Client: One phenylalanine on a strand is the only aromatic residue in this site on a histidine kinase from Pseudomonadota. The target, possibly a single domain, is: MADAVNAKLDERAEEAKREKQKEKELHQEFLKRELAPDLAERISKLVRIAAARGESELLVFTFPSKFCSDGGRTINIGDPNWPNSLQGQAKRGYDFFVAELKPLGFRLTAQILDFPGGFPGDVGFRLKW

My starting minibinder is: MEKEEFVEEMEEILEKIEEKGGKYGAYIKILRAVLGDEDLYELFKDNEEVREIIKEMKESEDDDDLDELLRRLVNLFFKLFFFPPKR

Predicted structure:
Amino acid sequence: MADAVNAKLDERAEEAKREKQKEKELHQEFLKRELAPDLAERISKLVRIAAARGESELLVFTFPSKFCSDGGRTINIGDPNWPNSLQGQAKRGYDFFVAELKPLGFRLTAQILDFPGGFPGDVGFRLKW
Amino acid sequence: MEKEEFVEEMEEILEKIEEKGGKYGAYIKILRAVLGDEDLYELFKDNEEVREIIKEMKESEDDDDLDELLRRLVNLFFKLFFFPPKR
């Protein structure tokens, strides 16, 4: 009986270790992956489709809040310095917005989309026009 | 599966989620835009993980499972859309 309980606990520990390793690998990919070279064209297409439907904003990117340097805190409280917390793919996407979209009059906001278990979930970037 | 049949199945799933008033309304708008544009659709449909998620959504009986599957689907789309794998 004690051996079966110990075996179950060991299995749980190995599963938790494997899951943590996968999350670390996803985070490393998030830091390394480069933007699509035709992103401006792709974004333009999404904006045209949304505008044709009468929309004036569109969710254009999501990522886990834990991938921000502050765990999503500045985004969550609406701190205007929130771009400084961005890393990897989120930083590259934000820099693209600043370089290519902001001069055209677009606005970008960031928001925590949900709070699973009471903790910040994914961040969403919304492009507004 | 033919594009028209795939699109019809996806629209039924998205309408079901929209009717229950899920918090992922913005995700529904994105996916509908993808389904309505041939180039965006091809980028999205060719991914095997996309097909698996859609299969799970069709089989789901739980509203919370559908919301999680929708989140996974949209995150995968943004990954493919912004950061495609290299050839």

Consultant: That residue is the target's Phe61. Every structure and binding effect here is computed, not measured. All changes are in the binder, and each candidate is compared with the baseline, the best design so far.

Client: What does p.Arg71His/p.Phe81Asp do to the interaction? Arg71 forms a salt bridge with target Asp122, and Phe81 rests against target Leu39, Arg42, Ile43 and Leu46.

Consultant: It loosens the predicted interaction drastically, leaving no reliable pose. Aspartate probably suits that greasy patch poorly, and histidine may lose the salt bridge.

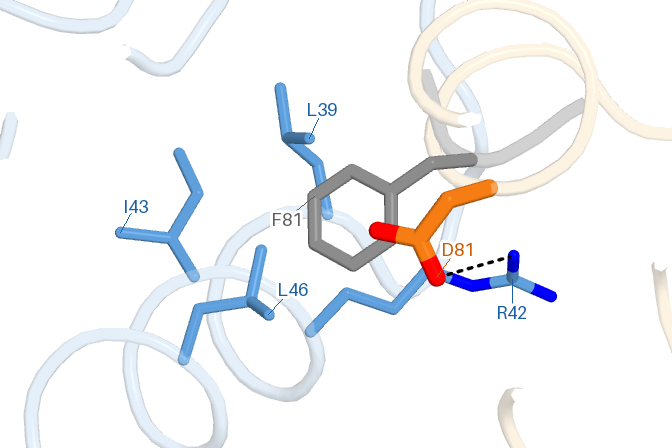
The p.Phe81Asp change by target Leu39, Arg42, Ile43 and Leu46, with the old side chain gray, the new one orange and target residues blue. The close-ups each come from a single predicted structure, whose polar contacts are dashed; only those that persist from model to model count as bonds in the text.

Client: Does p.Tyr27Ala/p.Asp37Trp/p.Phe81Asn/p.Phe82Glu hold the target more firmly? Tyr27 touches target Leu59, Thr62 and Leu113, Asp37 pairs with target Lys45, and both phenylalanines contact target Leu39 and Ile43.

Consultant: No, far less firmly, in a prediction with no dependable arrangement. Losing three aromatic rings and a salt bridge at once plausibly removes too much.

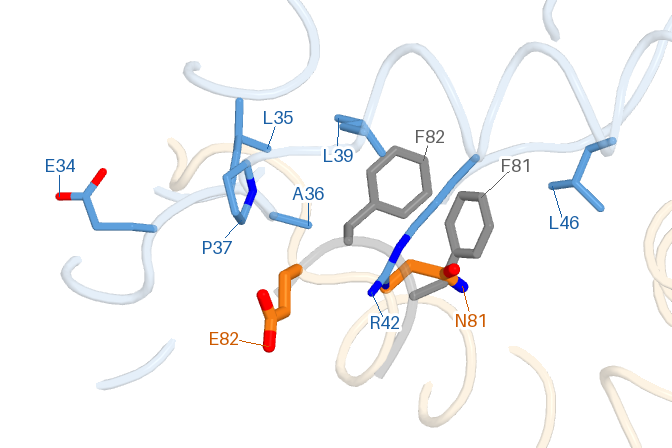
The p.Phe81Asn/p.Phe82Glu changes, overlaid on the earlier pose, near target Leu35, Ala36, Leu39 and Arg42.

Client: Does binding rise after p.Lys79Ala/p.Phe83Ile? Lys79 sits near target Arg33, while Phe83 lies against target Arg33, Glu34, Leu35, Phe61 and Gln89.

Consultant: Yes, predicted binding rises sharply, making this the baseline. Ala79 and Ile83 both hydrogen-bond to target Arg33 through the backbone, and Ile83 also meets target Glu34 and Pro37. Relief of repulsion between lysine and arginine may help, though neither change is tested alone.

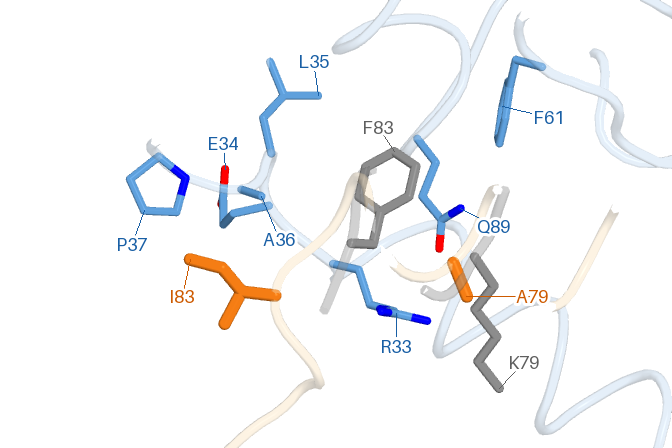
The p.Lys79Ala/p.Phe83Ile changes beside target Arg33, Glu34, Pro37 and Phe61.

Client: Is p.Asp39Ile/p.Arg87Phe a stronger binder, a weaker one or no different? Asp39 pairs with target Lys45 but lies near target Glu41, and Arg87 is close to target Lys32.

Consultant: A much weaker predicted binder, without a credible pose. Losing the salt bridge may outweigh removing two like-charge encounters.

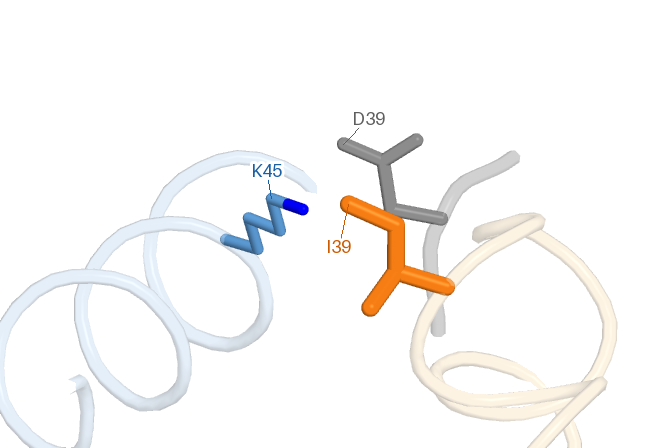
The p.Asp39Ile change next to target Lys45.

Client: Give me a verdict on p.Ile30Ala/p.Val34Ile/p.Phe77Ala/p.Ala79Asp. Ile30 contacts target Leu46 and Leu58, Val34 grazes that Leu46, Phe77 leans on it, and Ala79 bonds to target Arg33.

Consultant: Decline, as modelled. Ala30 only brushes target Leu58 and Leu59, Ile34 remains marginal, and Ala77 and Asp79 have no lasting contacts. Thinner cover over target Leu46 is a possible cause.

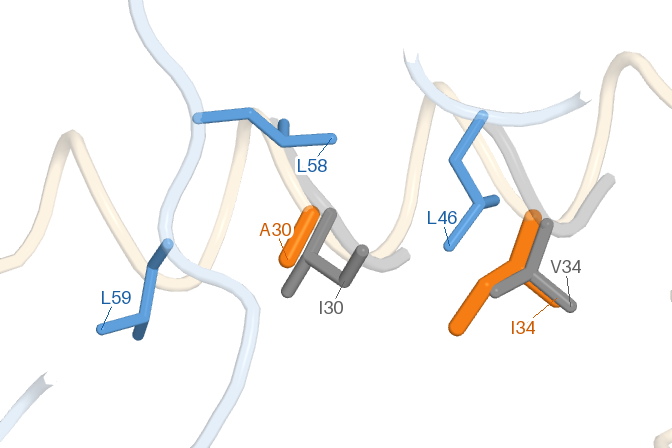
The p.Ile30Ala/p.Val34Ile changes facing target Leu46, Leu58 and Leu59.

Client: What happens with p.Tyr27Asp/p.Arg87Gln? Tyr27 covers target Leu59 and Leu113, and Arg87 neighbors target Lys32.

Consultant: Predicted binding drops steeply, and the docking becomes uncertain. A charged group between leucines is the likelier culprit, since burying it means giving up water.

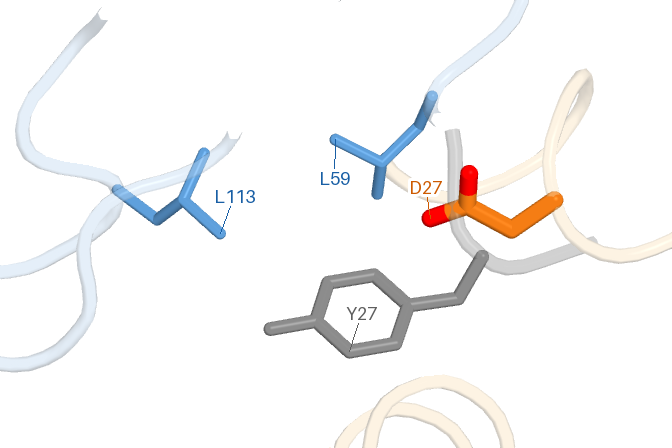
The p.Tyr27Asp change beside target Leu59 and Leu113.

Client: How does p.Tyr27Glu/p.Arg32Lys/p.Ile83Met/p.Arg87Gln affect the interaction? Tyr27 and Arg87 sit as before, Arg32 lies against target Arg53, and Ile83 meets target Arg33, Glu34 and Pro37.

Consultant: The modelled interaction loosens greatly, with no trustworthy pose. Glutamate may suit the leucines as poorly as aspartate, but any of these changes could contribute.

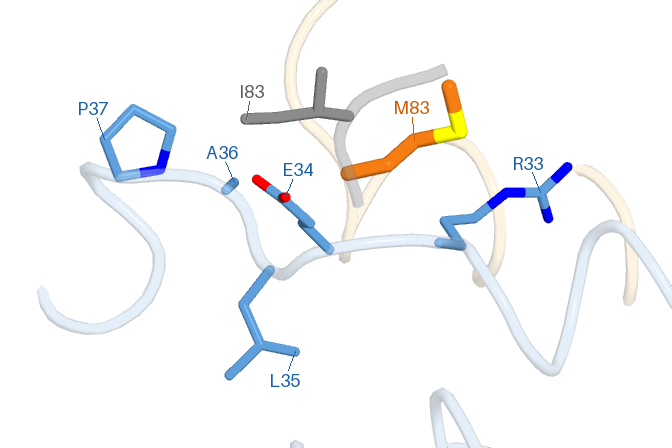
The p.Ile83Met change along target Arg33 through Pro37.

Client: I'm curious whether p.Val34Ile/p.Phe78Glu/p.Phe81Leu/p.Ile83Gln grips more firmly. Val34 skims target Leu46, Phe78 spans target Leu59 through Thr62, Phe81 contacts target Leu39, Ile43 and Leu46, and Ile83 follows the target's Arg33 loop.

Consultant: No, the predicted grip is far weaker, and no convincing complex forms. I suspect the charge at binder position 78, where a ring covered a largely nonpolar strand.

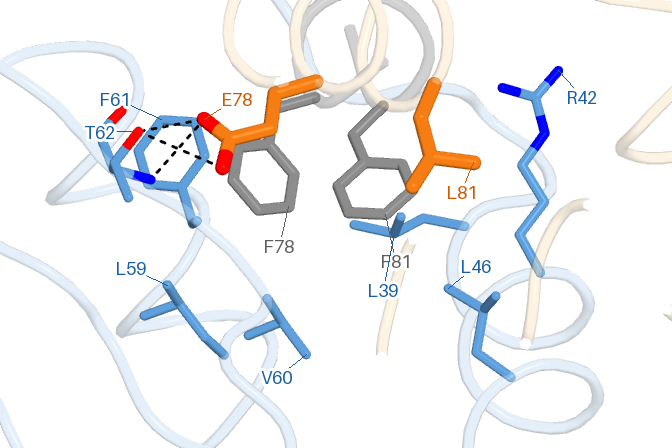
The p.Phe78Glu/p.Phe81Leu changes near target Leu39, Leu46 and Leu59 through Thr62.

Client: Would p.Arg32Lys/p.Asp39Ser/p.Leu43Phe/p.Phe78Leu raise binding? Arg32 touches target Arg53, Asp39 pairs with target Lys45, Leu43 just reaches target Arg42, and Phe78 covers the strand.

Consultant: No, computed binding falls a long way, leaving the placement unresolved. Serine cannot form the salt bridge and leucine lacks a flat ring, so either might be responsible.

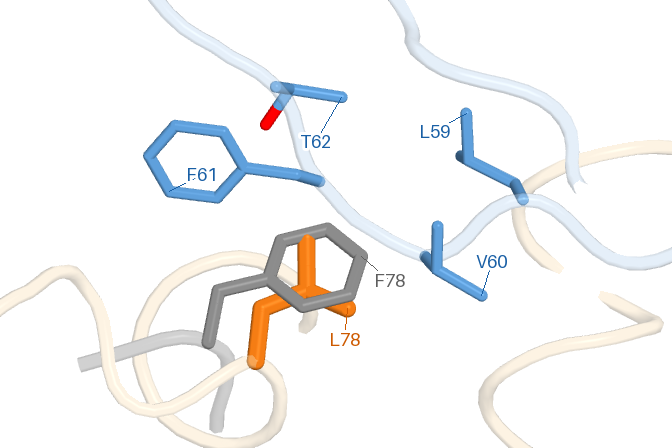
The p.Phe78Leu change, overlaid on the earlier pose, by target Leu59 through Thr62.

Client: Sort p.Val34Ile alone as stronger, weaker or unchanged. Val34 makes only glancing contact with target Leu46.

Consultant: Stronger in the prediction, so it becomes the baseline. Ile34 still hardly reaches that leucine, and binder Tyr27 loses target Leu113. The contacts don't explain the gain.

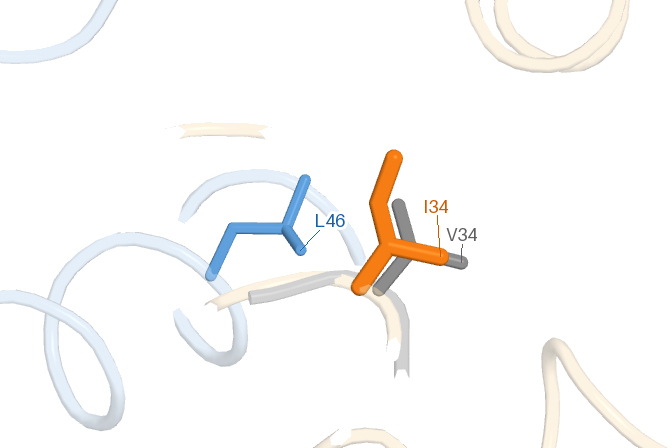
The p.Val34Ile change near target Leu46.

Client: One word, then, for p.Gly36Phe/p.Leu40Lys/p.Phe78Tyr/p.Pro85Ala? Gly36 grazes target Ile49, Leu40 contacts target Arg42 and Leu46, Phe78 covers the strand, and Pro85 touches target Glu29 and Arg33.

Consultant: Decline, a severe one by prediction, with no settled pose. Lysine brings positive charge toward target Arg42, and the added ring or hydroxyl may crowd the interface. The causes can't be separated.

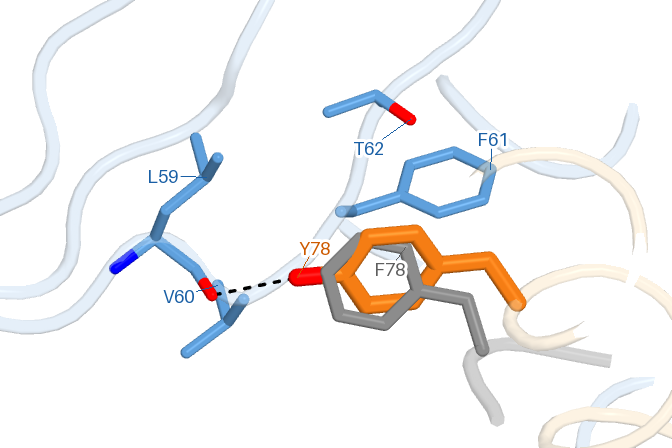
The p.Phe78Tyr change against target Leu59 through Thr62.

Client: What becomes of binding with p.Asn75Arg? Asn75 hydrogen-bonds to target Thr62.

Consultant: It is expected to go down substantially. Arg75 gains a salt bridge with target Asp122, but the Thr62 bond disappears, as do backbone bonds from binder Ala79 and Phe82 to target Arg33. The long side chain probably shifts the fit at a cost the new pairing cannot repay.

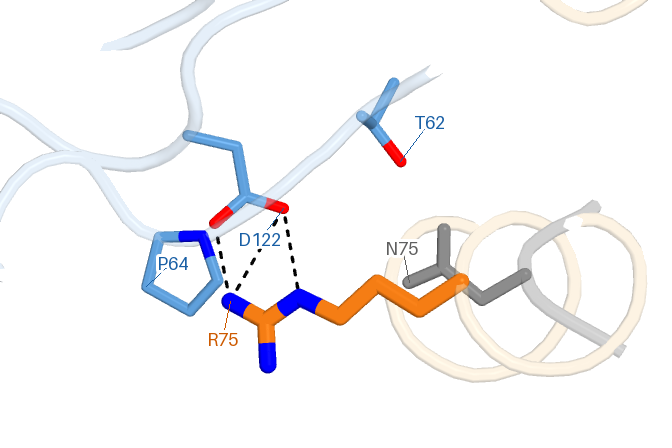
The p.Asn75Arg change among target Thr62, Pro64 and Asp122.

Client: Tell me what p.Ile13Val/p.Ile34Met/p.Phe81Val/p.Ile83Phe does. Ile13 has no stable target contact, Ile34 brushes target Leu46, Phe81 meets target Ala36, Leu39, Ile43 and Leu46, and Ile83 makes backbone bonds with target Arg33 and Glu34.

Consultant: It tightens the predicted interaction and is the new baseline. Val13 and Met34 contact little or nothing, while Val81 makes a backbone bond to target Arg42. Phe83 regains its original partners, including target Phe61, and binder Phe82 takes over target Ala36, Leu39 and Ile43. A smaller residue at 81 may let neighboring rings settle in.

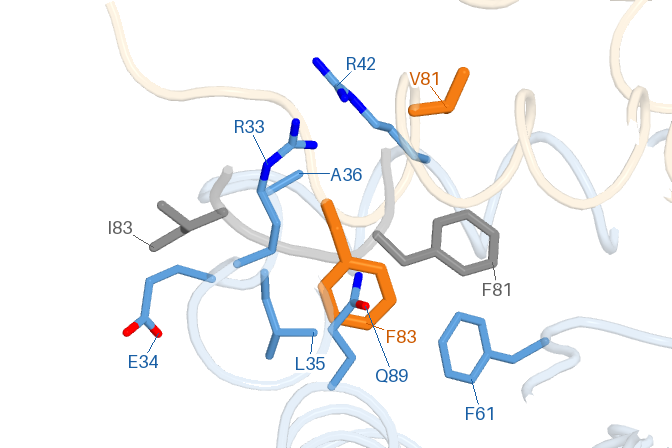
The p.Phe81Val/p.Ile83Phe changes, with the earlier binder overlaid on the new pose, near target Arg33, Leu35, Arg42 and Phe61.

Client: Is the target held more firmly by p.Leu40Phe/p.Glu61Lys? Leu40 nestles against target Arg42, Lys45 and Leu46, while Glu61 has no persistent contact.

Consultant: No, less firmly, as computed. Phe40 keeps the same partners and Lys61 finds none, but binder Ala33 loses target Leu46. The ring may wedge the surfaces apart, though the charge reversal could also matter.

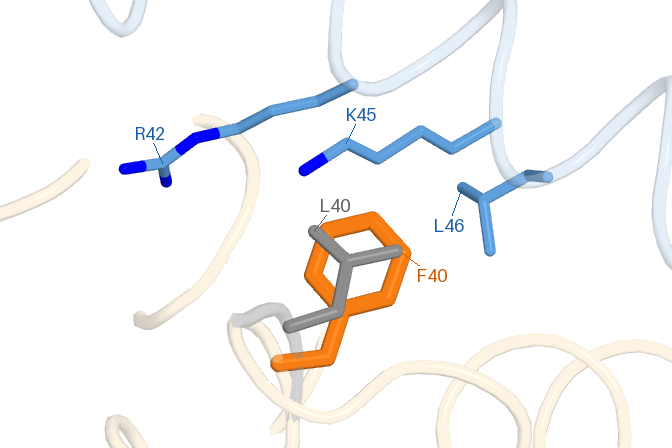
The p.Leu40Phe change against target Arg42, Lys45 and Leu46.

Client: Does p.Met34Ile increase binding? Met34 scarcely contacts target Leu46.

Consultant: No, predicted binding falls heavily. Ile34 now presses on that leucine, while binder Ala33 and Phe77 lose it. Isoleucine outdid valine earlier, so the preference seems to depend on context: here its branched shape may displace its neighbors.

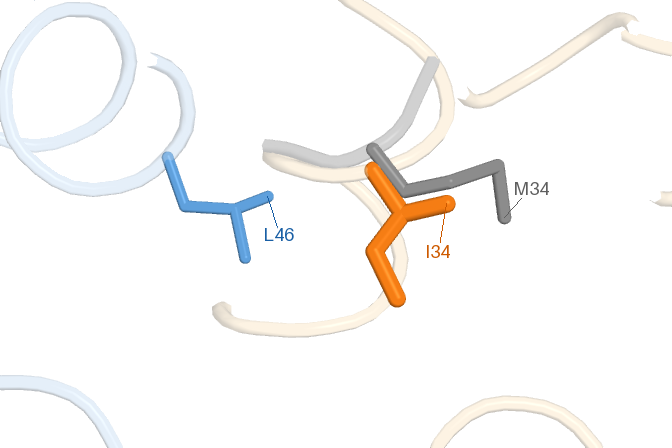
The p.Met34Ile change beside target Leu46.

Client: Where does p.Arg32Lys/p.Val81Ile belong: stronger, weaker or unchanged? Arg32 rests on target Arg53, and Val81's backbone bonds to target Arg42.

Consultant: Much weaker, the prediction says. Both contacts survive, Ile81 adds packing against target Arg42, and binder Lys23 pairs with target Asp114, so the contacts don't account for the loss.

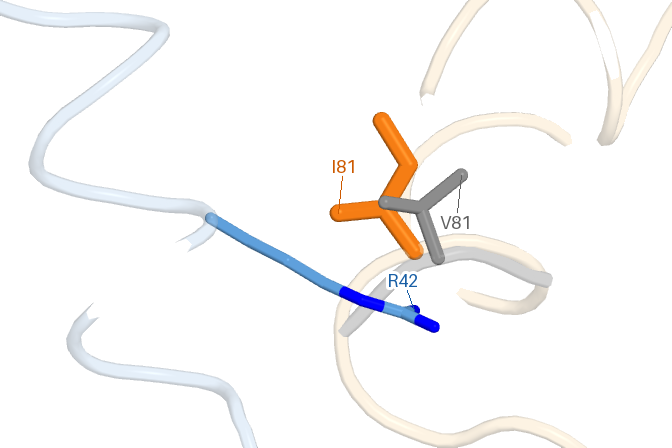
The p.Val81Ile change next to target Arg42.

Client: Which design is best overall?

Consultant: The one carrying p.Ile13Val/p.Val34Met/p.Lys79Ala/p.Phe81Val relative to the start, with a confident modelled interface and far better predicted binding: MEKEEFVEEMEEVLEKIEEKGGKYGAYIKILRAMLGDEDLYELFKDNEEVREIIKEMKESEDDDDLDELLRRLVNLFFALVFFPPKR

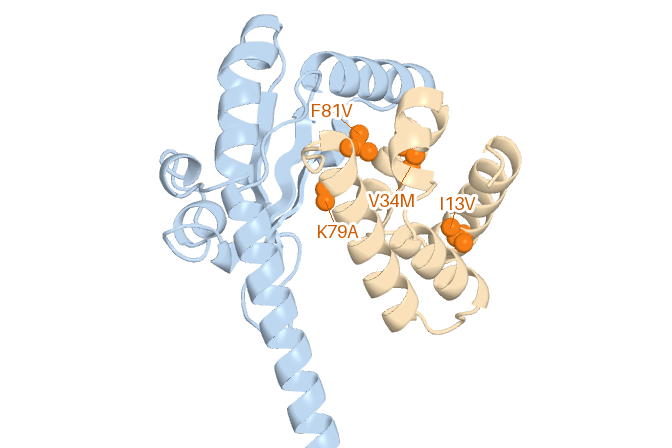
The final complex, with the target pale blue, the binder pale orange and side chains that differ from the start as orange spheres.

Client: So what does this target want?

Consultant: The predictions favor a nonpolar center. Binder Phe78 covers target Val60 through Thr62, Phe82 sits among target Leu39, Ile43, Leu46 and Val60, and Phe83 reaches target Leu35 and Phe61. Binder Tyr27 covers target Leu59, while Ile30, Ala33, Leu40 and Phe77 surround target Leu46.

Around that center, they favor binder Asp37 and Asp39 facing target Lys45, Arg71 facing target Asp122, and a compact hydrogen-bonding Asn75 facing target Thr62. They also favor small, uncharged residues at binder positions 79 and 81, and methionine over isoleucine at 34 in the final setting.

They disfavor arginine at binder position 75 and charges at 27, 78, 81 and 82. Every candidate replacing binder Tyr27, Arg32, Asp39 or Phe78 also fares far worse, though those changes always come with others, so the evidence for each is indirect.